# Designing a minibinder against ribosomal protein bS20

The target is bS20, a protein of the small ribosomal subunit of Prochlorococcus marinus subsp. pastoris. Its site is a mostly helical surface where lysines and arginines surround a few hydrophobic side chains.

Target sequence: MANNKSAKKRIQVAERNRLVNKSYKSTVRTLTKKTLANCEKYKQEPNSDNKDLVLVSVNQAFSLIDKAVKKNVLHKNNGANKKSKINKVVKDFLTSK

Starting minibinder, 81 residues: SIEKIVEEPRMALKEIRESKADRAEIIFEIDMAILKIELDIDELEDLRDDGKITDEQANEAIKILKELIAELKAIKAELQQ

The two are predicted to dock like this:
Amino acid sequence: MANNKSAKKRIQVAERNRLVNKSYKSTVRTLTKKTLANCEKYKQEPNSDNKDLVLVSVNQAFSLIDKAVKKNVLHKNNGANKKSKINKVVKDFLTSK
Amino acid sequence: SIEKIVEEPRMALKEIRESKADRAEIIFEIDMAILKIELDIDELEDLRDDGKITDEQANEAIKILKELIAELKAIKAELQQ
């Protein structure tokens, strides 16, 4: 009887944590896909407006990854790895001097 | 839609192998393709865990996608010699 209530509470907490982590993970995935789409658009039509779209979407993705690390949805190393992968794709826009 | 998820990276790999672009541009296309595949693997894992596709459907697609990543990485490694 009593163990049933305690087990039920642990299941509810685990499910809530799973849903929160999934929401951040899904949103990071969406923003990364947006960045890739903007990179393709810039390659097809290289102009300053399309370059700005890439830079804005990269900043949005990095900001969300940082927030996810702060909220412990992502480990710090996982956040750095995701940023590194995005940076490899958009290197010329981020490191141009 | 699982078949489309697998077919798109197959087409990207073919285009990369046939590309006449310079080495840096091909590496850039490889990095884009790998990241897109990794995002699709993440999505397939979520669909499997939510029960929206079967374990068999997800695991088969993920296996193929990982093999495509390995092929792309091999091309990239050869280009970075």

The binder meets the target mainly through its second helix. All structures and binding outcomes here come from computation, not from experimental measurement. Each round mutates the best design so far, called the reference, and its mutations carry forward only if the variant becomes the new reference.

1. Leucine 39 to phenylalanine with aspartate 50 to glycine, compared with the starting design, is predicted to reduce affinity. Binder Leu39 originally rests against target Arg29, Thr32 and Lys33, while binder Asp50 forms salt bridges with target Arg18 and Lys22. Glycine cannot pair charges and tends to destabilize helices, and phenylalanine may fit poorly. The variant cannot be placed reliably, however, and neither mutation can be singled out.

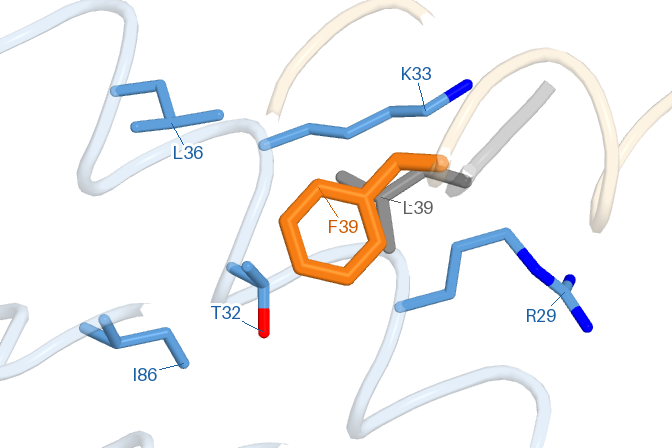
Leucine 39 to phenylalanine, with the old side chain gray, the new one orange, and target Arg29, Thr32, Lys33, Leu36 and Ile86 blue. Each close-up shows one of several predicted models, with close polar atoms joined by dashes; the description keeps to bonds found in a majority of the models.

2. The binder carrying aspartate 46 to tyrosine underperforms the reference in predicted binding. Binder Asp46 forms a salt bridge with target Arg29, which a neutral ring cannot reproduce. Losing that pair is a plausible cause, though the variant's position is too uncertain to say what tyrosine touches.

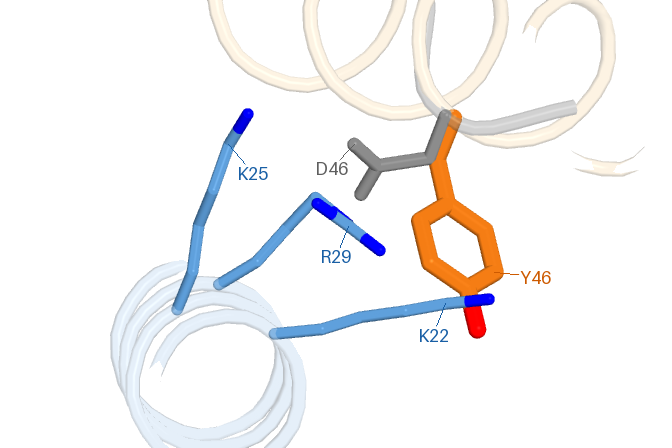
Aspartate 46 to tyrosine, overlaid on the reference pose, with target Lys22, Lys25 and Arg29.

3. For glutamate 25 to histidine with methionine 32 to lysine, the computed binding verdict is favorable, and this variant becomes the reference. Binder Met32 lies against target Leu36, Glu40 and Val89; its replacement pairs with Glu40 and touches Phe93, despite sitting near the target's positive Lys43. Lysine plausibly suits this spot because it offers both a hydrocarbon stem and a charged tip. Binder His25 has no stable partner, and positions 25 and 29 lose their bridges to target Lys43. The gain belongs to the mutations jointly.

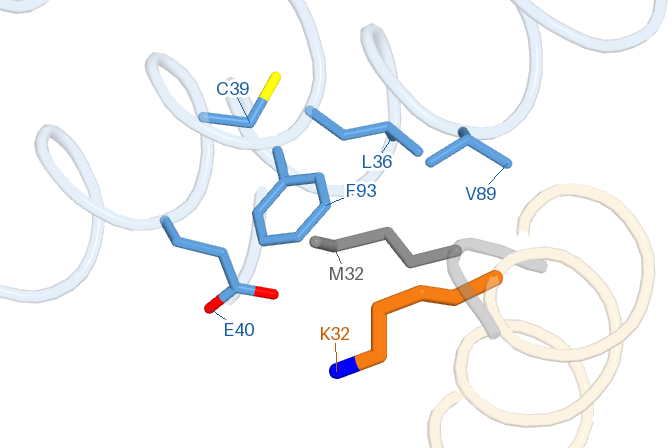
Methionine 32 to lysine, with target Leu36, Cys39, Glu40, Val89 and Phe93.

4. With isoleucine 5 to methionine and aspartate 31 to glutamate, the modelled hold on the target is essentially unchanged, so neither is kept. Position 5, in the binder's first helix, makes no lasting target contact either way. The longer Glu31 adds a salt bridge to target Lys88, which aspartate already touches, but remains near the negative target Asp92. An added bridge need not bring a net gain.

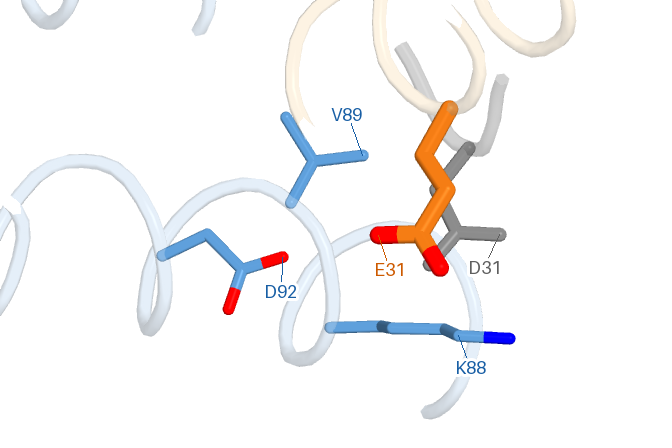
Aspartate 31 to glutamate, with target Lys88, Val89 and Asp92.

5. If phenylalanine 28 to alanine is introduced, binding is expected to improve greatly, and this variant becomes the reference. Alanine touches target Asp92 and Phe93, just as the ring does. Nearby, binder His25 gains a hydrogen bond to the backbone of target Lys97, and binder Glu29 recovers its bridge to target Lys43. One reading is that the ring is too bulky here, and removing it lets neighboring residues settle against the target.

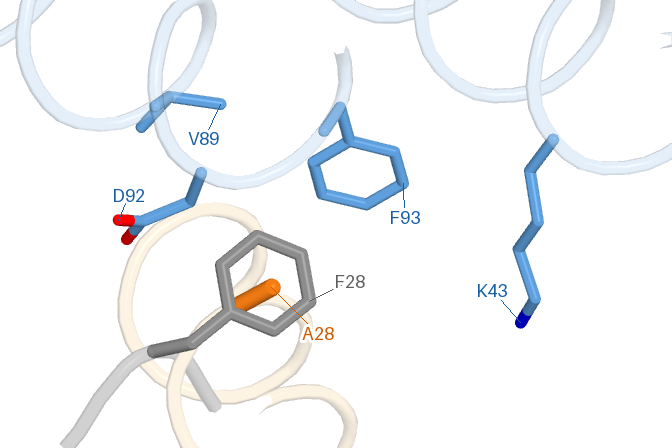
Phenylalanine 28 to alanine, with target Lys43, Val89, Asp92 and Phe93.

6. Histidine 25 to tryptophan is predicted to roughly preserve affinity, and the reference stands. Histidine touches target Ser96 and Lys97 and hydrogen-bonds to the latter's backbone. Tryptophan lacks that bond but extends its contact to target Lys43 and Phe93, so broader packing may offset the lost polar interaction.

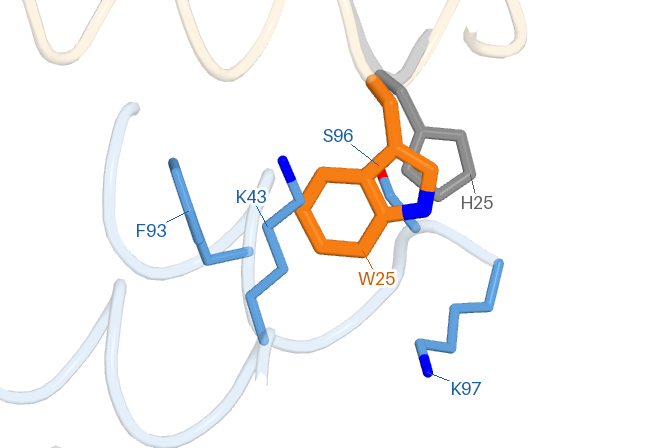
Histidine 25 to tryptophan, with target Lys43, Phe93, Ser96 and Lys97.

7. The binder carrying alanine 28 to lysine falls far short of the reference in computed binding. Lysine hydrogen-bonds to the backbone of target Asp92 but gives up alanine's contact with target Phe93, and binder His25 loses its backbone bond. Together with round 5, this suggests that position 28 has little room for a large side chain, whether aromatic or charged.

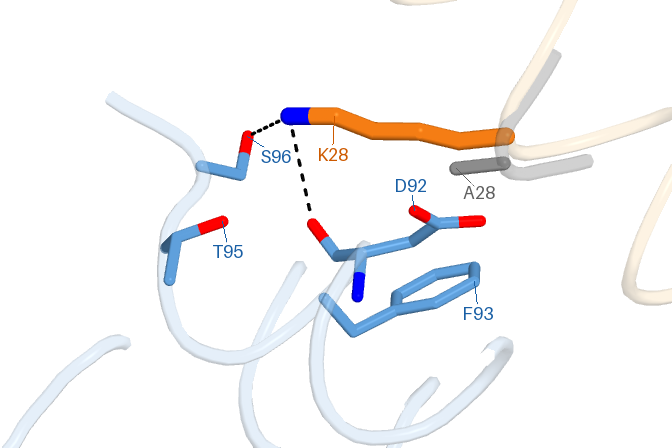
Alanine 28 to lysine, with target Asp92, Phe93, Thr95 and Ser96.

8. For lysine 32 to glutamate with aspartate 50 to methionine, the predicted verdict is strongly unfavorable. Binder position 32 now presents a negative charge to target Glu40, replacing a salt bridge with likely repulsion. Binder Met50 only grazes target Lys22, with which aspartate pairs, and binder His25 loses its backbone bond. Either mutation could contribute to the drop.

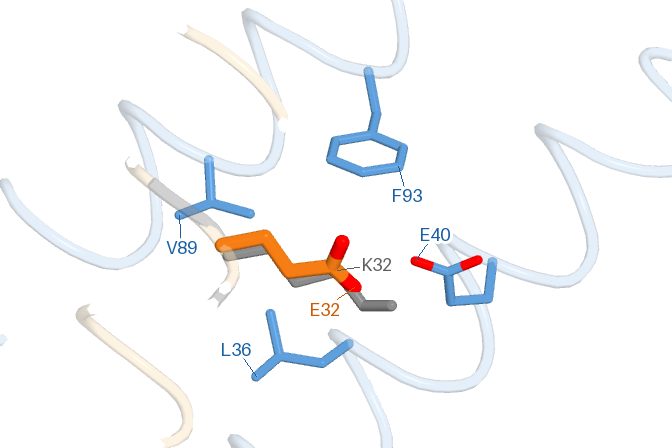
Lysine 32 to glutamate, with target Leu36, Glu40, Val89 and Phe93.

9. With proline 9 to alanine and leucine 39 to aspartate, the modelled hold loosens sharply. Binder position 9 has no consistent target contact before or after. Asp39 still touches target Arg29 and finds a salt bridge with target Lys82, but loses leucine's packing against Thr32 and Lys33. The new charge pair seems a poor substitute for that nonpolar contact, although an effect of Ala9 cannot be excluded.

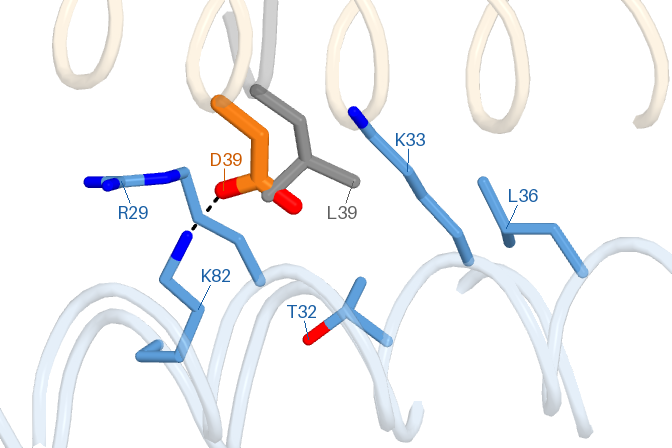
Leucine 39 to aspartate, with target Arg29, Thr32, Lys33, Leu36 and Lys82.

10. If leucine 39 to asparagine is introduced, binding is expected to weaken greatly. No dependable bound arrangement emerges, so the new contacts are unknown, but this round does isolate position 39. Asparagine is polar and close to leucine in size, which suggests that leucine's hydrophobic surface matters against target Thr32 and the stems of Arg29 and Lys33.

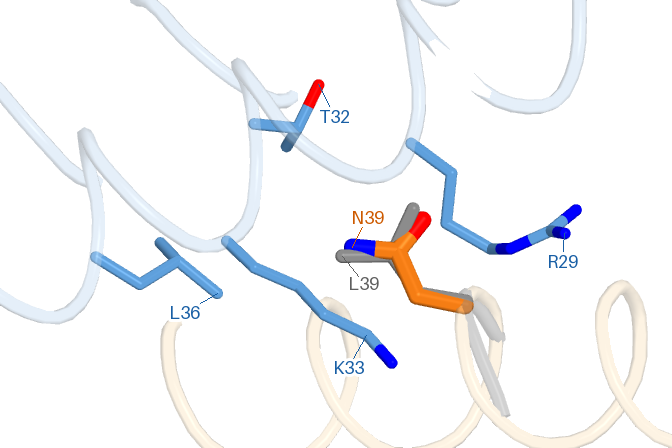
Leucine 39 to asparagine, overlaid on the reference pose, with target Arg29, Thr32, Lys33 and Leu36.

11. Histidine 25 to glutamine with glutamate 38 to tryptophan is predicted to leave affinity about level, and neither is kept. Glutamine loses histidine's contacts with target Ser96 and Lys97, while tryptophan lies against target Lys85 in place of a salt bridge. The changes may offset each other, or both positions may simply be tolerant.

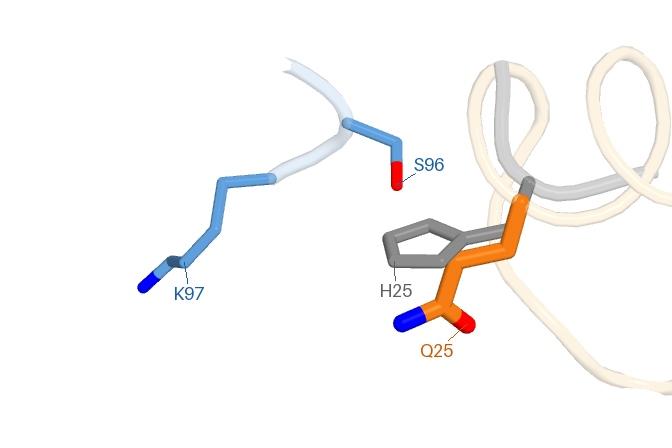
Histidine 25 to glutamine, with target Ser96 and Lys97.

12. The binder carrying glutamate 29 to methionine and aspartate 42 to alanine underperforms the reference by a wide margin in predicted binding. Met29 merely brushes target Lys43, where glutamate forms a salt bridge, while Ala42 sits against target Arg29, which aspartate hardly reaches. The binder also shifts, losing the His25 backbone bond and the contact of its Leu35 with target Val89. The bridge may help align the helix, but the mutations are not tested separately.

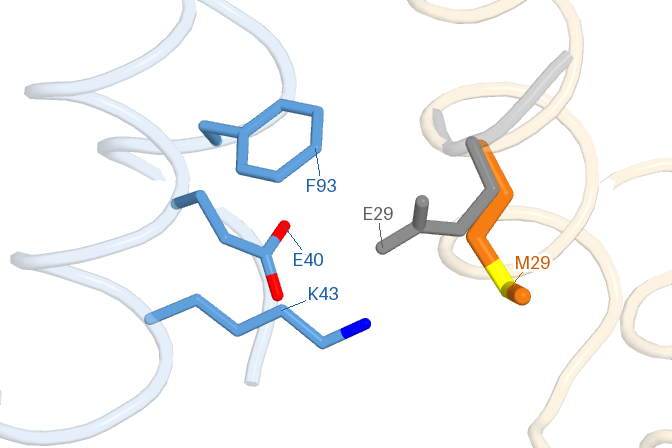
Glutamate 29 to methionine, with target Glu40, Lys43 and Phe93.

13. For lysine 76 to arginine, the computed verdict is neutral, and the reference stays. This position in the binder's third helix lies near target Lys88. Arginine keeps the positive charge, so any repulsion presumably persists.

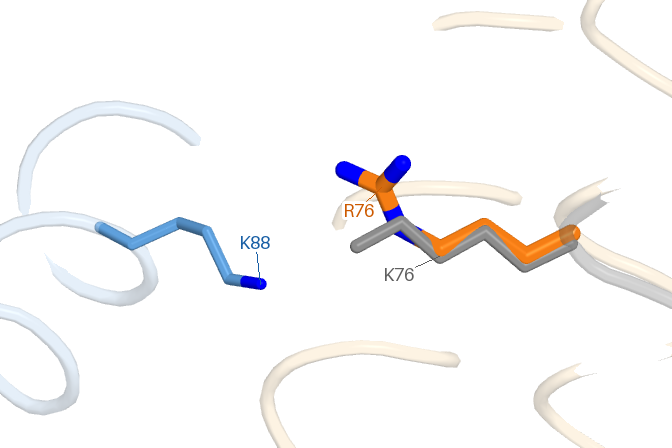
Lysine 76 to arginine, with target Lys88.

14. With aspartate 31 to tyrosine, the modelled hold is much the same, so aspartate remains. Tyrosine keeps the contact with target Lys88 and removes a negative charge beside target Asp92, while binder Leu35 loses touch with target Val89. Taken with round 4, this suggests that position 31 accepts quite different side chains.

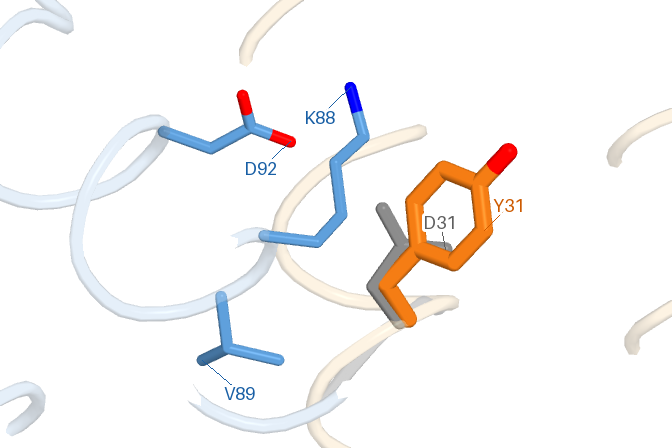
Aspartate 31 to tyrosine, with target Lys88, Val89 and Asp92.

15. If leucine 39 to aspartate and lysine 73 to arginine are introduced, binding is expected to weaken severely. Binder position 73 has no regular target partner in either form. Asp39 again trades packing against target Thr32 and Lys33 for a bridge to Lys82. Repeating the result of round 9 with a different companion mutation points to position 39 as the likely cause.

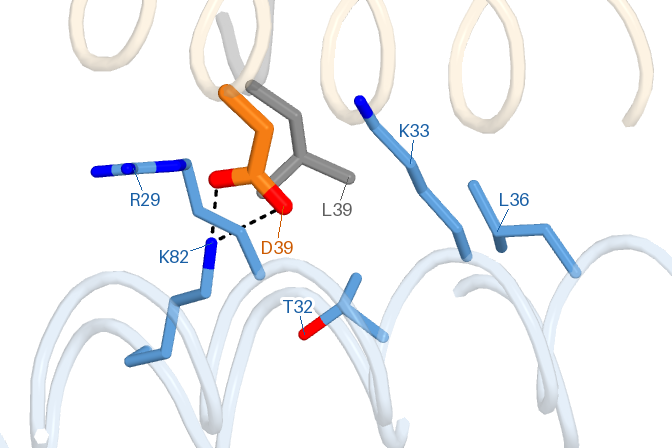
Leucine 39 to aspartate, beside target Arg29, Thr32, Lys33, Leu36 and Lys82.

16. Lysine 32 to glutamate with aspartate 50 to glutamate is predicted to reduce affinity. Binder Glu50 retains the bridge to target Lys22, whereas binder Glu32 again faces the like charge of target Glu40 and loses contact with Leu36. This implicates the charge reversal at position 32. The drop is milder than in round 8, suggesting that an acid at position 50 also helps.

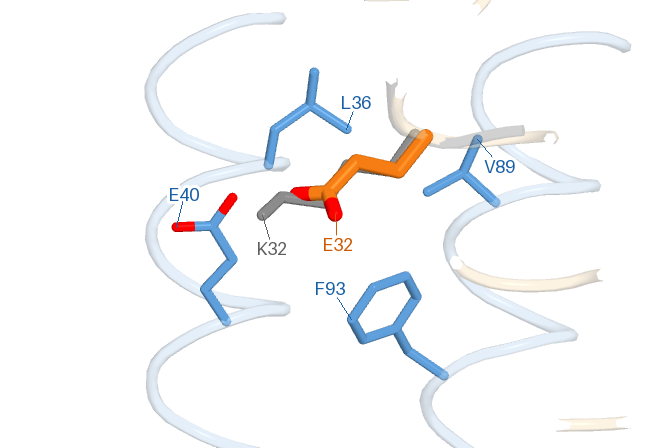
Lysine 32 to glutamate, beside target Leu36, Glu40, Val89 and Phe93.

17. The binder carrying aspartate 42 to glutamine roughly matches the reference in computed binding and does not replace it. Aspartate only skims target Arg29, and glutamine makes similarly faint contact with Arg29 and Lys82. The charge at position 42 seems dispensable, which hints that position 29 matters more in round 12.

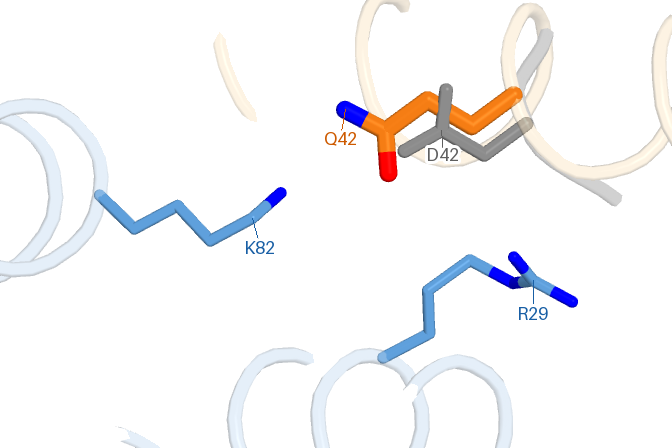
Aspartate 42 to glutamine, with target Arg29 and Lys82.

The best design overall comes from round 5 and is predicted to bind far better than the start, with a confidently modelled interface. It carries glutamate 25 to histidine, phenylalanine 28 to alanine and methionine 32 to lysine.

Final sequence: SIEKIVEEPRMALKEIRESKADRAHIIAEIDKAILKIELDIDELEDLRDDGKITDEQANEAIKILKELIAELKAIKAELQQ

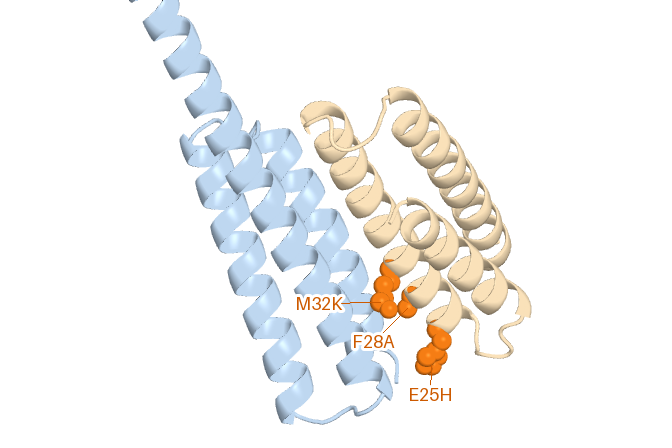
The final complex, with the target pale blue, the binder pale orange, and the side chains that differ from the start as orange spheres.

Against this target, the predictions favor a binder helix with a hydrophobic center and matched charges around it. Binder Leu39 sits against target Arg29, Thr32 and Lys33, and binder Leu35, never mutated here, meets the patch around target Leu36, Ile86 and Val89. Position 28 does best with a small alanine beside target Asp92 and Phe93, and position 32 appears to suit a long, positive side chain that reaches target Glu40.

The predictions also favor acids at binder positions 29, 46 and 50, facing target Lys43, Arg29 and Lys22 respectively, though only position 46 is mutated alone. Binder positions 25, 31, 42 and 76 tolerate the single substitutions tried. The changes to avoid are bulk at 28, a negative charge at 32, a neutral ring at 46, and a polar residue at 39, even one that gains a salt bridge.